The target was a winged helix-turn-helix domain-containing protein from Micrococcaceae.

Target sequence: MSESLTQTARILKPLKTNGSATNRELNRICFRFSARIHDLRREGWDILSVREKDGLWVFYLKGHRDDQGKAA

Starting minibinder sequence: SILKILERYIELFLENPEEGAKAGKEFLKEFPENGPYPFELAPFFLDLRMFADFLLSDPSSDEELREQFRKDLREALKEVREKIREASS

Predicted structure:
Amino acid sequence: MSESLTQTARILKPLKTNGSATNRELNRICFRFSARIHDLRREGWDILSVREKDGLWVFYLKGHRDDQGKAA
Amino acid sequence: SILKILERYIELFLENPEEGAKAGKEFLKEFPENGPYPFELAPFFLDLRMFADFLLSDPSSDEELREQFRKDLREALKEVREKIREASS
Repeated sequence: MSESLTQTARILKPLKTNGSATNRELNRICFRFSARIHDLRREGWDILSVREKDGLWVFYLKGHRDDQGKAA
Repeated sequence: SILKILERYIELFLENPEEGAKAGKEFLKEFPENGPYPFELAPFFLDLRMFADFLLSDPSSDEELREQFRKDLREALKEVREKIREASS
């Protein structure tokens, strides 16, 4: 069983549920979540990384490319 | 090579706070956020950018976040070194 696939699903869940997650929250789920963010982006998830301050970053789930047009 | 450059920045980031902050400033200047980087290397650039930003924004009061970054960078260093080995064979 690939750990990266499991961790990718675990990272996606709070992003879908809350719309966003901080780097602190994502690090509690898995180490090096940046690789999982990359995996999600490769799968078509539109994730915006926003620098807040003092090392805090927020990742916003903006949607998925297969859902383009549904918001209209 | 860009992998060797990334390896060096990660090593400097992990060395000590003063060298890390200096390297972080140089990294952000050399690698602007929107530059054309190899897509497969994007996680490394995100790791380094986040930590560089942390090192430049007075990290002394947030030991937990510092340890999270350092753990992530140690893993990233292993991956970069593996990729360098693969490219040399």

All structures and changes in binding were computational predictions, and none was checked by experiment.

The first step combined the binder mutations Glu33Val, Asp58Pro and Leu65Glu, and ranked lower than the starting design, which remained the running best. Leu65, on helix 4, had rested against target Arg24 and Gly55, whereas glutamate made no lasting contact. The salt bridge from binder Asp62 to target Arg24 also disappeared. Loop positions 33 and 58 had no stable hold on the target before or after.

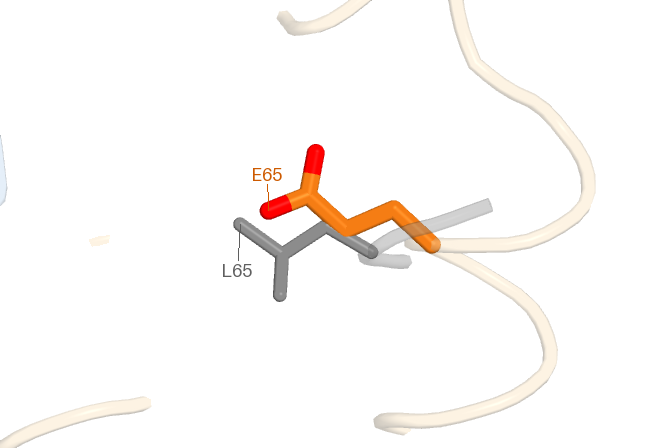
Leu65Glu with the old binder laid onto the new pose, the old side chain gray and the new orange; target residues, blue in close-ups, are too distant to appear. Here and below, any dashes link polar atoms that lie close in one sampled model; the discussion ignores those that don't recur across predictions.

Met50His, Asp53Asn and Glu75Gln together ranked far lower. On helix 3, Met50 had lain against target Phe33, Trp57 and Phe59, and Asp53 had paired with target Arg51; on helix 4, Glu75 had touched target Phe31 and Arg32. The variant could not be placed reliably, so the cost of losing hydrophobic packing and negative charge could only be inferred.

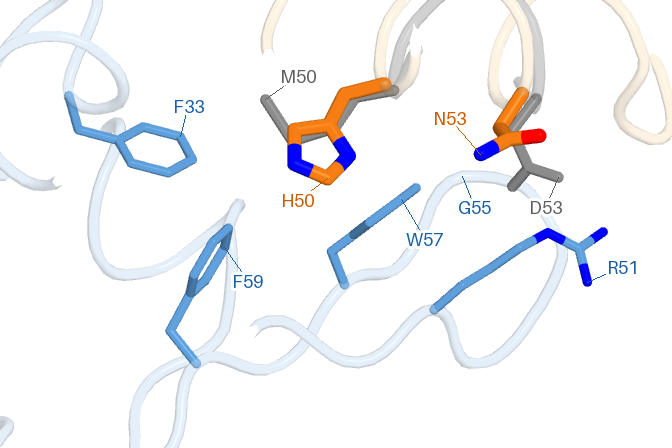
Met50His and Asp53Asn laid onto the earlier pose, with target Phe33, Arg51, Trp57 and Phe59.

Asp58Pro with Asp72Asn was predicted to stabilize the complex and became the running best. Asn72, on helix 4, kept the aspartate's hydrogen bond to the backbone of target Arg32 and added one to target Asn27, plausibly because an amide can both donate and accept. Pro58 only grazed target Asp54, but neighbouring binder Ser57 gained a hydrogen bond to it.

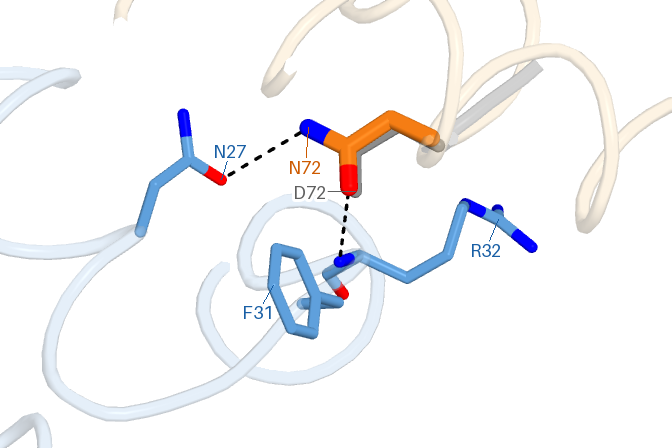
Asp72Asn with target Asn27, Phe31 and Arg32.

Next came Arg49Trp and Gln68Ile, a pair that ranked lower. Trp49, on helix 3, leaned on target Trp57 as the arginine had. Ile68, on helix 4, still touched target Asn27 but could not reproduce the glutamine's hydrogen bonds to that residue and the backbone of target Arg24.

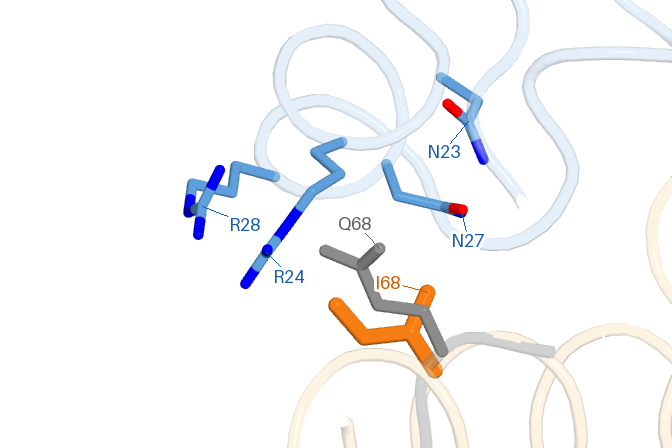
Gln68Ile with target Arg24 and Asn27.

A large destabilization was predicted for Glu40Asp, Ala42Val and Asn72Gln. On helix 3, Val42 gained packing against target His38, while Asp40 lost a faint contact with it. Gln72 touched target Phe31 but gave up the hydrogen bonds to target Asn27 and Arg32, suggesting that the longer amide fitted poorly.

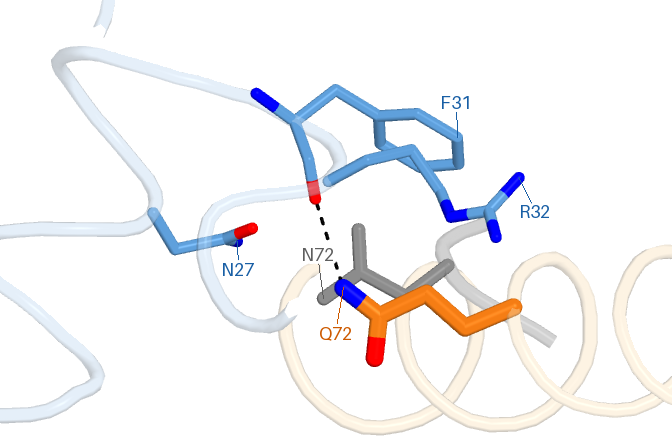
Asn72Gln with target Asn27, Phe31 and Arg32.

Pairing Ile5Lys with Gln68Ile was predicted to destabilize the complex. Position 5, on helix 1, stayed clear of the target. Ile68 packed against target Asn27 and Phe31, again at the expense of the glutamine's hydrogen bonds.

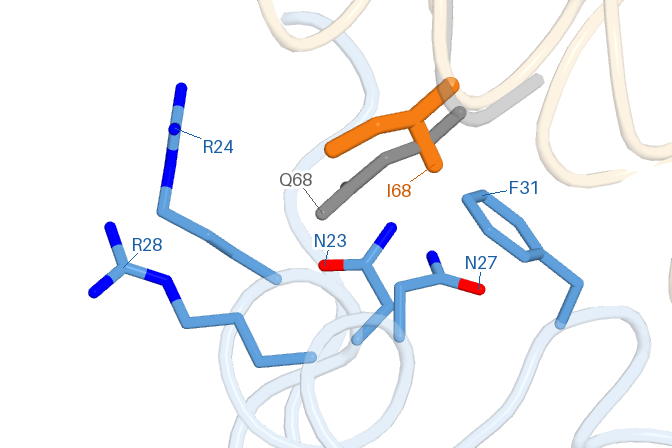
Gln68Ile with target Arg24, Asn27 and Phe31.

The step with Phe44Tyr, Pro59Tyr and Leu65Glu ranked higher and became the running best. Tyr59 reached from its loop to target Asp54, which proline had not engaged. Leu65 had by now only skimmed the target, and this time glutamate formed a salt bridge with target Arg24. Position 44, on helix 3, merely brushed target Arg32 with either ring.

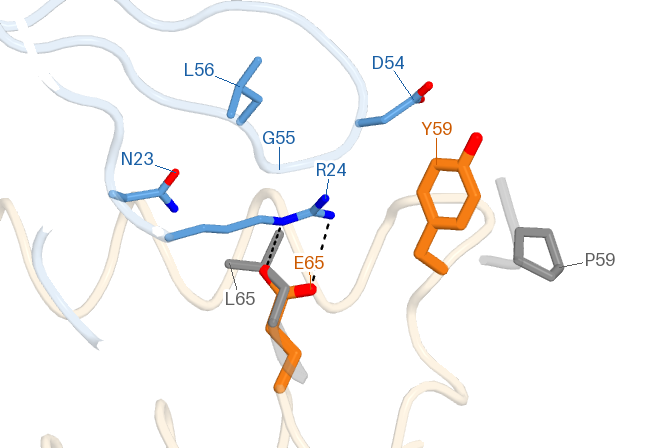
Leu65Glu and Pro59Tyr with target Arg24 and Asp54.

On its own, Phe69Tyr was predicted to stabilize the complex, and it was carried forward. The phenylalanine on helix 4 had scarcely reached target Asn23, whereas tyrosine hydrogen-bonded to it. The gain belonged to this mutation and probably came from the added hydroxyl.

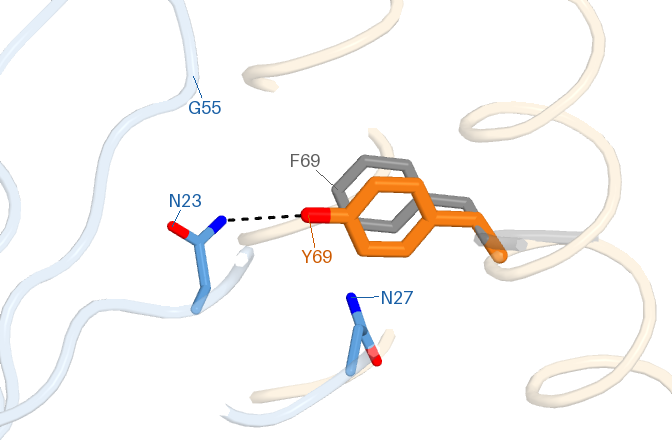
Phe69Tyr with target Asn23, Asn27 and Gly55.

Phe39Tyr, Ser57Pro and Glu75Lys ranked far below the running best. Tyr39, on helix 3, kept target His38 and Arg42 but lost Arg41. Pro57 let go of target Asp54, as did binder Pro58. Lys75 still touched target Phe31, but the charge reversal removed a salt bridge to target Arg32 and may have introduced repulsion.

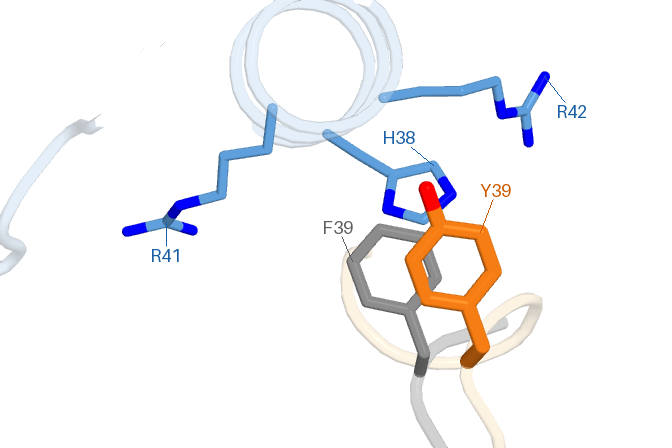
Phe39Tyr with target His38, Arg41 and Arg42.

With Leu28Ile, Phe39Tyr and Pro43Tyr, the design ranked lower. Tyr39 again lost target Arg41, though it hydrogen-bonded to the backbone of target Arg42. Tyr43, on helix 3, extended the proline's contact with target His38 to Ser34 and Ala35. Position 28, on helix 2, stayed at the fringe of target Arg51. These contacts did not clearly explain the drop.

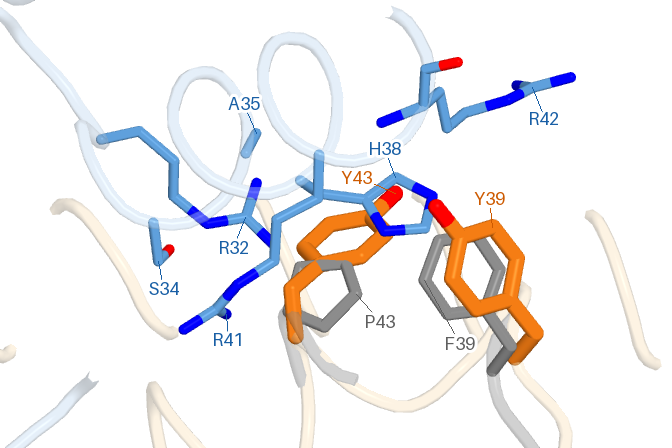
Phe39Tyr and Pro43Tyr with target Ser34, Ala35, His38, Arg41 and Arg42.

Glu33Arg, Asp53His and Glu65Asp were predicted to destabilize the complex greatly. Arg33 moved from target Arg51 to the backbone of target Ser49, and Asp65 preserved the bridge to target Arg24. His53 hydrogen-bonded to target Arg51 but lost the aspartate's salt bridge there and its hydrogen bond to target Trp57. Removing acids beside an arginine was a plausible cause.

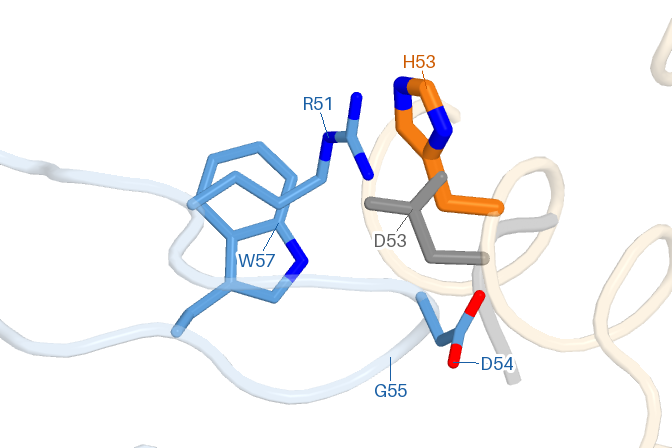
Asp53His with target Arg51 and Trp57.

The combination of Pro43Thr and Asn72His also ranked far lower. Thr43 added hydrogen bonds to target Arg32 and Ser34. His72 kept the bond to the target Arg32 backbone and reached target Asn27 and Phe31. Binder Glu33 and Asp53 lost packing on target Arg51, but the contacts left the size of the fall unexplained.

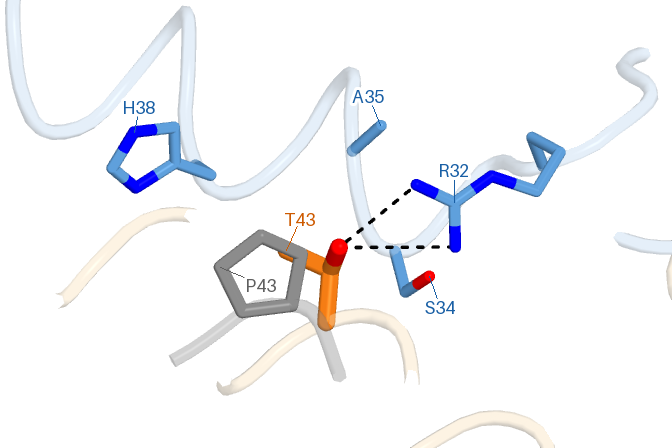
Pro43Thr with target Arg32, Ser34, Ala35 and His38.

For Glu33Trp, Phe39Ser and Asp53Trp, the prediction was a less stable complex. Trp33 added contact with target Trp57, and Trp53 spread over target Arg51, Glu52 and Gly55 through Trp57, but the salt bridge to Arg51 was gone. Ser39 retained only a backbone hydrogen bond to target His38. Extra bulk apparently did not repay the lost charge pair and aromatic packing.

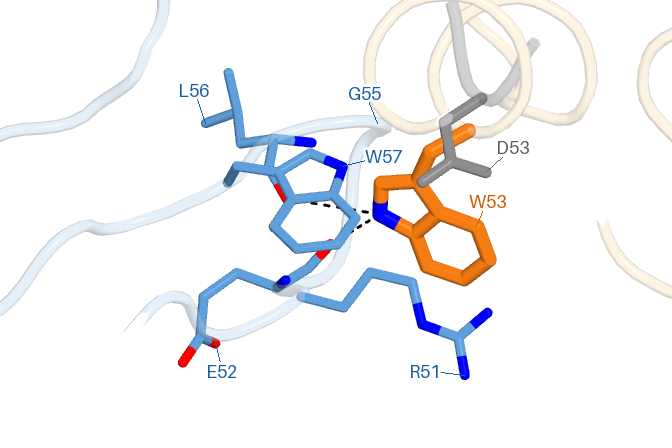
Asp53Trp with target Arg51, Glu52, Gly55, Leu56 and Trp57.

Glu33Val, Arg49Trp and Gln68Ile ranked higher, giving a new running best. Val33 left target Arg51 to join Trp49 against target Trp57, a hydrophobic grouping that could suit the indole ring. Gln68 was by then only packing against target Asn27, so isoleucine had no hydrogen bonds to forfeit. Each mutation had appeared in a lower-ranked step, suggesting that context mattered.

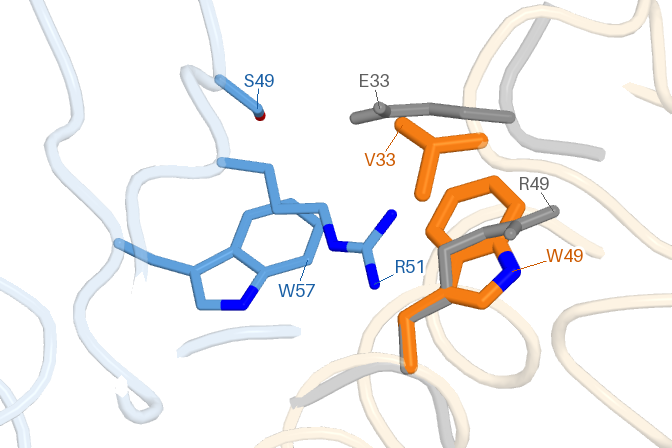
Glu33Val and Arg49Trp with target Ser49, Arg51 and Trp57.

Introducing Leu46Asn, Trp49Leu and Asp53Met was predicted to be strongly destabilizing. Leu46, on helix 3, had covered target Ser34, Trp57 and Phe59, while the polar asparagine only grazed Ser34. Leu49 still met target Trp57, but binder Val33 no longer did. Met53 touched target Arg51 without the salt bridge or the hydrogen bond to target Trp57.

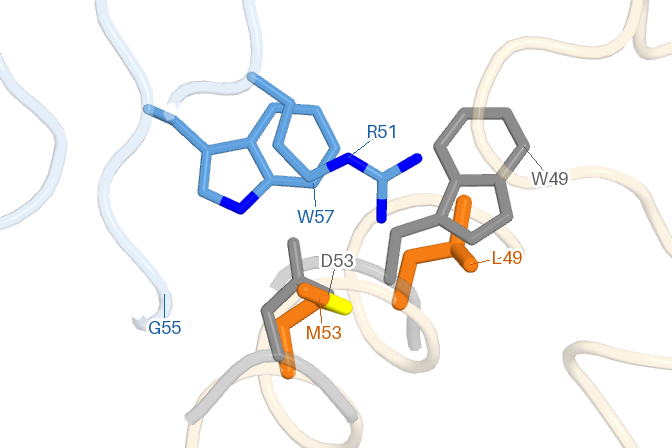
Asp53Met and Trp49Leu with target Arg51, Gly55 and Trp57.

A variant carrying Leu28Ala, Tyr44Asn and Glu65Gln ranked lower. All three positions had only marginal contacts, including Glu65, which no longer bridged to target Arg24. The effect may have been indirect, since target Arg32 lost its packing with binder Asp47 and its salt bridge with binder Glu75.

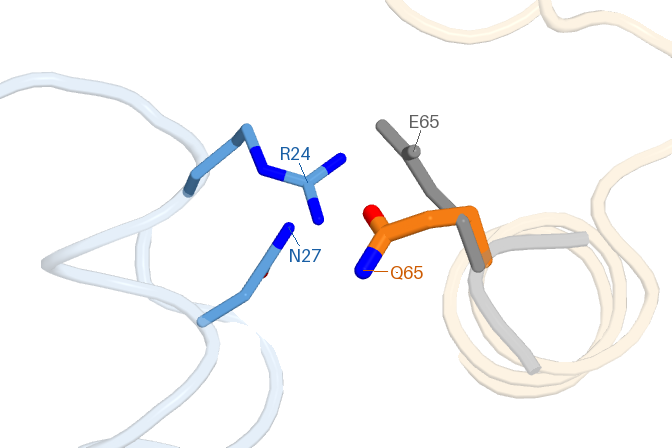
Glu65Gln with target Arg24 and Asn27.

Met50Tyr, Glu65Lys and Glu75Gln ranked far lower, with no dependable pose to inspect. Tyrosine may have fitted badly where Met50 met target Phe33 and Trp57, Lys65 put a positive charge near target Arg24, and Gln75 removed the charge paired with target Arg32. Both Met50 replacements had come with Glu75Gln, so their effects could not be separated.

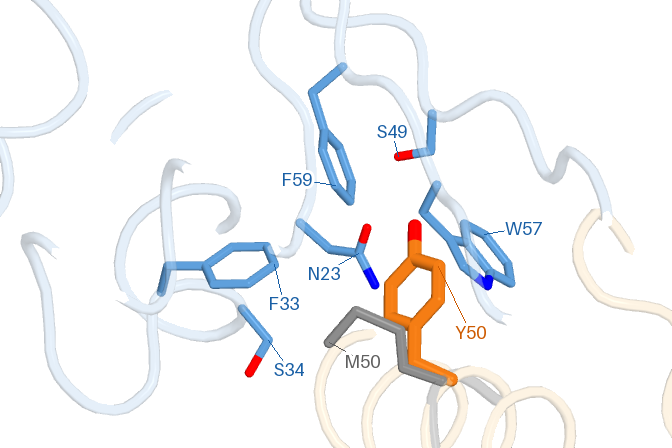
Met50Tyr laid onto the earlier pose, with target Phe33, Trp57 and Phe59.

The best design overall carried Glu33Val, Phe44Tyr, Arg49Trp, Asp58Pro, Pro59Tyr, Leu65Glu, Gln68Ile, Phe69Tyr and Asp72Asn. It ranked far higher than the start, and its interface was predicted with confidence.

Final sequence: SILKILERYIELFLENPEEGAKAGKEFLKEFPVNGPYPFELAPYFLDLWMFADFLLSPYSSDEEEREIYRKNLREALKEVREKIREASS

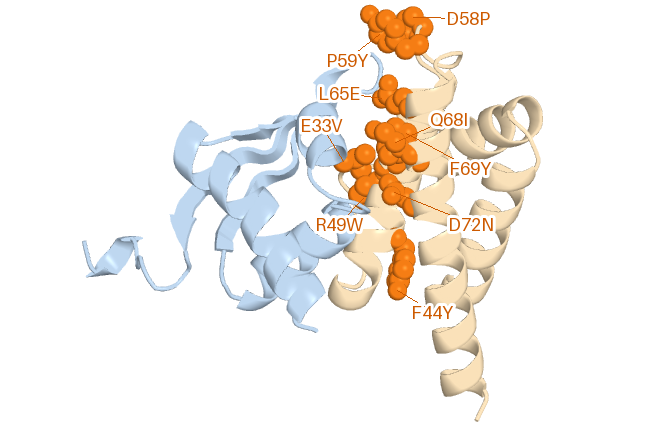
The final complex, with the target pale blue, the binder pale orange and side chains differing from the start as orange spheres.

The predictions favored hydrophobic side chains at binder positions 33, 46, 49 and 50, covering the target's aromatic patch of Phe33, Trp57 and Phe59. Around it they favored acids facing target arginines: binder Asp53 at Arg51, and binder Asp47, Glu75 and Glu79 at Arg32. Binder Phe39 and Pro43 suited the region around target His38, while binder Ser57, Pro58 and Tyr59 lay against target Asp54. On helix 4, the preferred choices were a compact asparagine at 72 and a tyrosine at 69, whose hydrogen bond to target Asn23 accompanied the only gain isolated to a single mutation.

The predictions argued against removing the charge of binder Asp53 or Glu75, placing polar residues at 46 or 50, enlarging Asn72, or replacing Phe39 or Pro43, although these changes were always tested alongside others. More contacts did not by themselves make a design rank higher.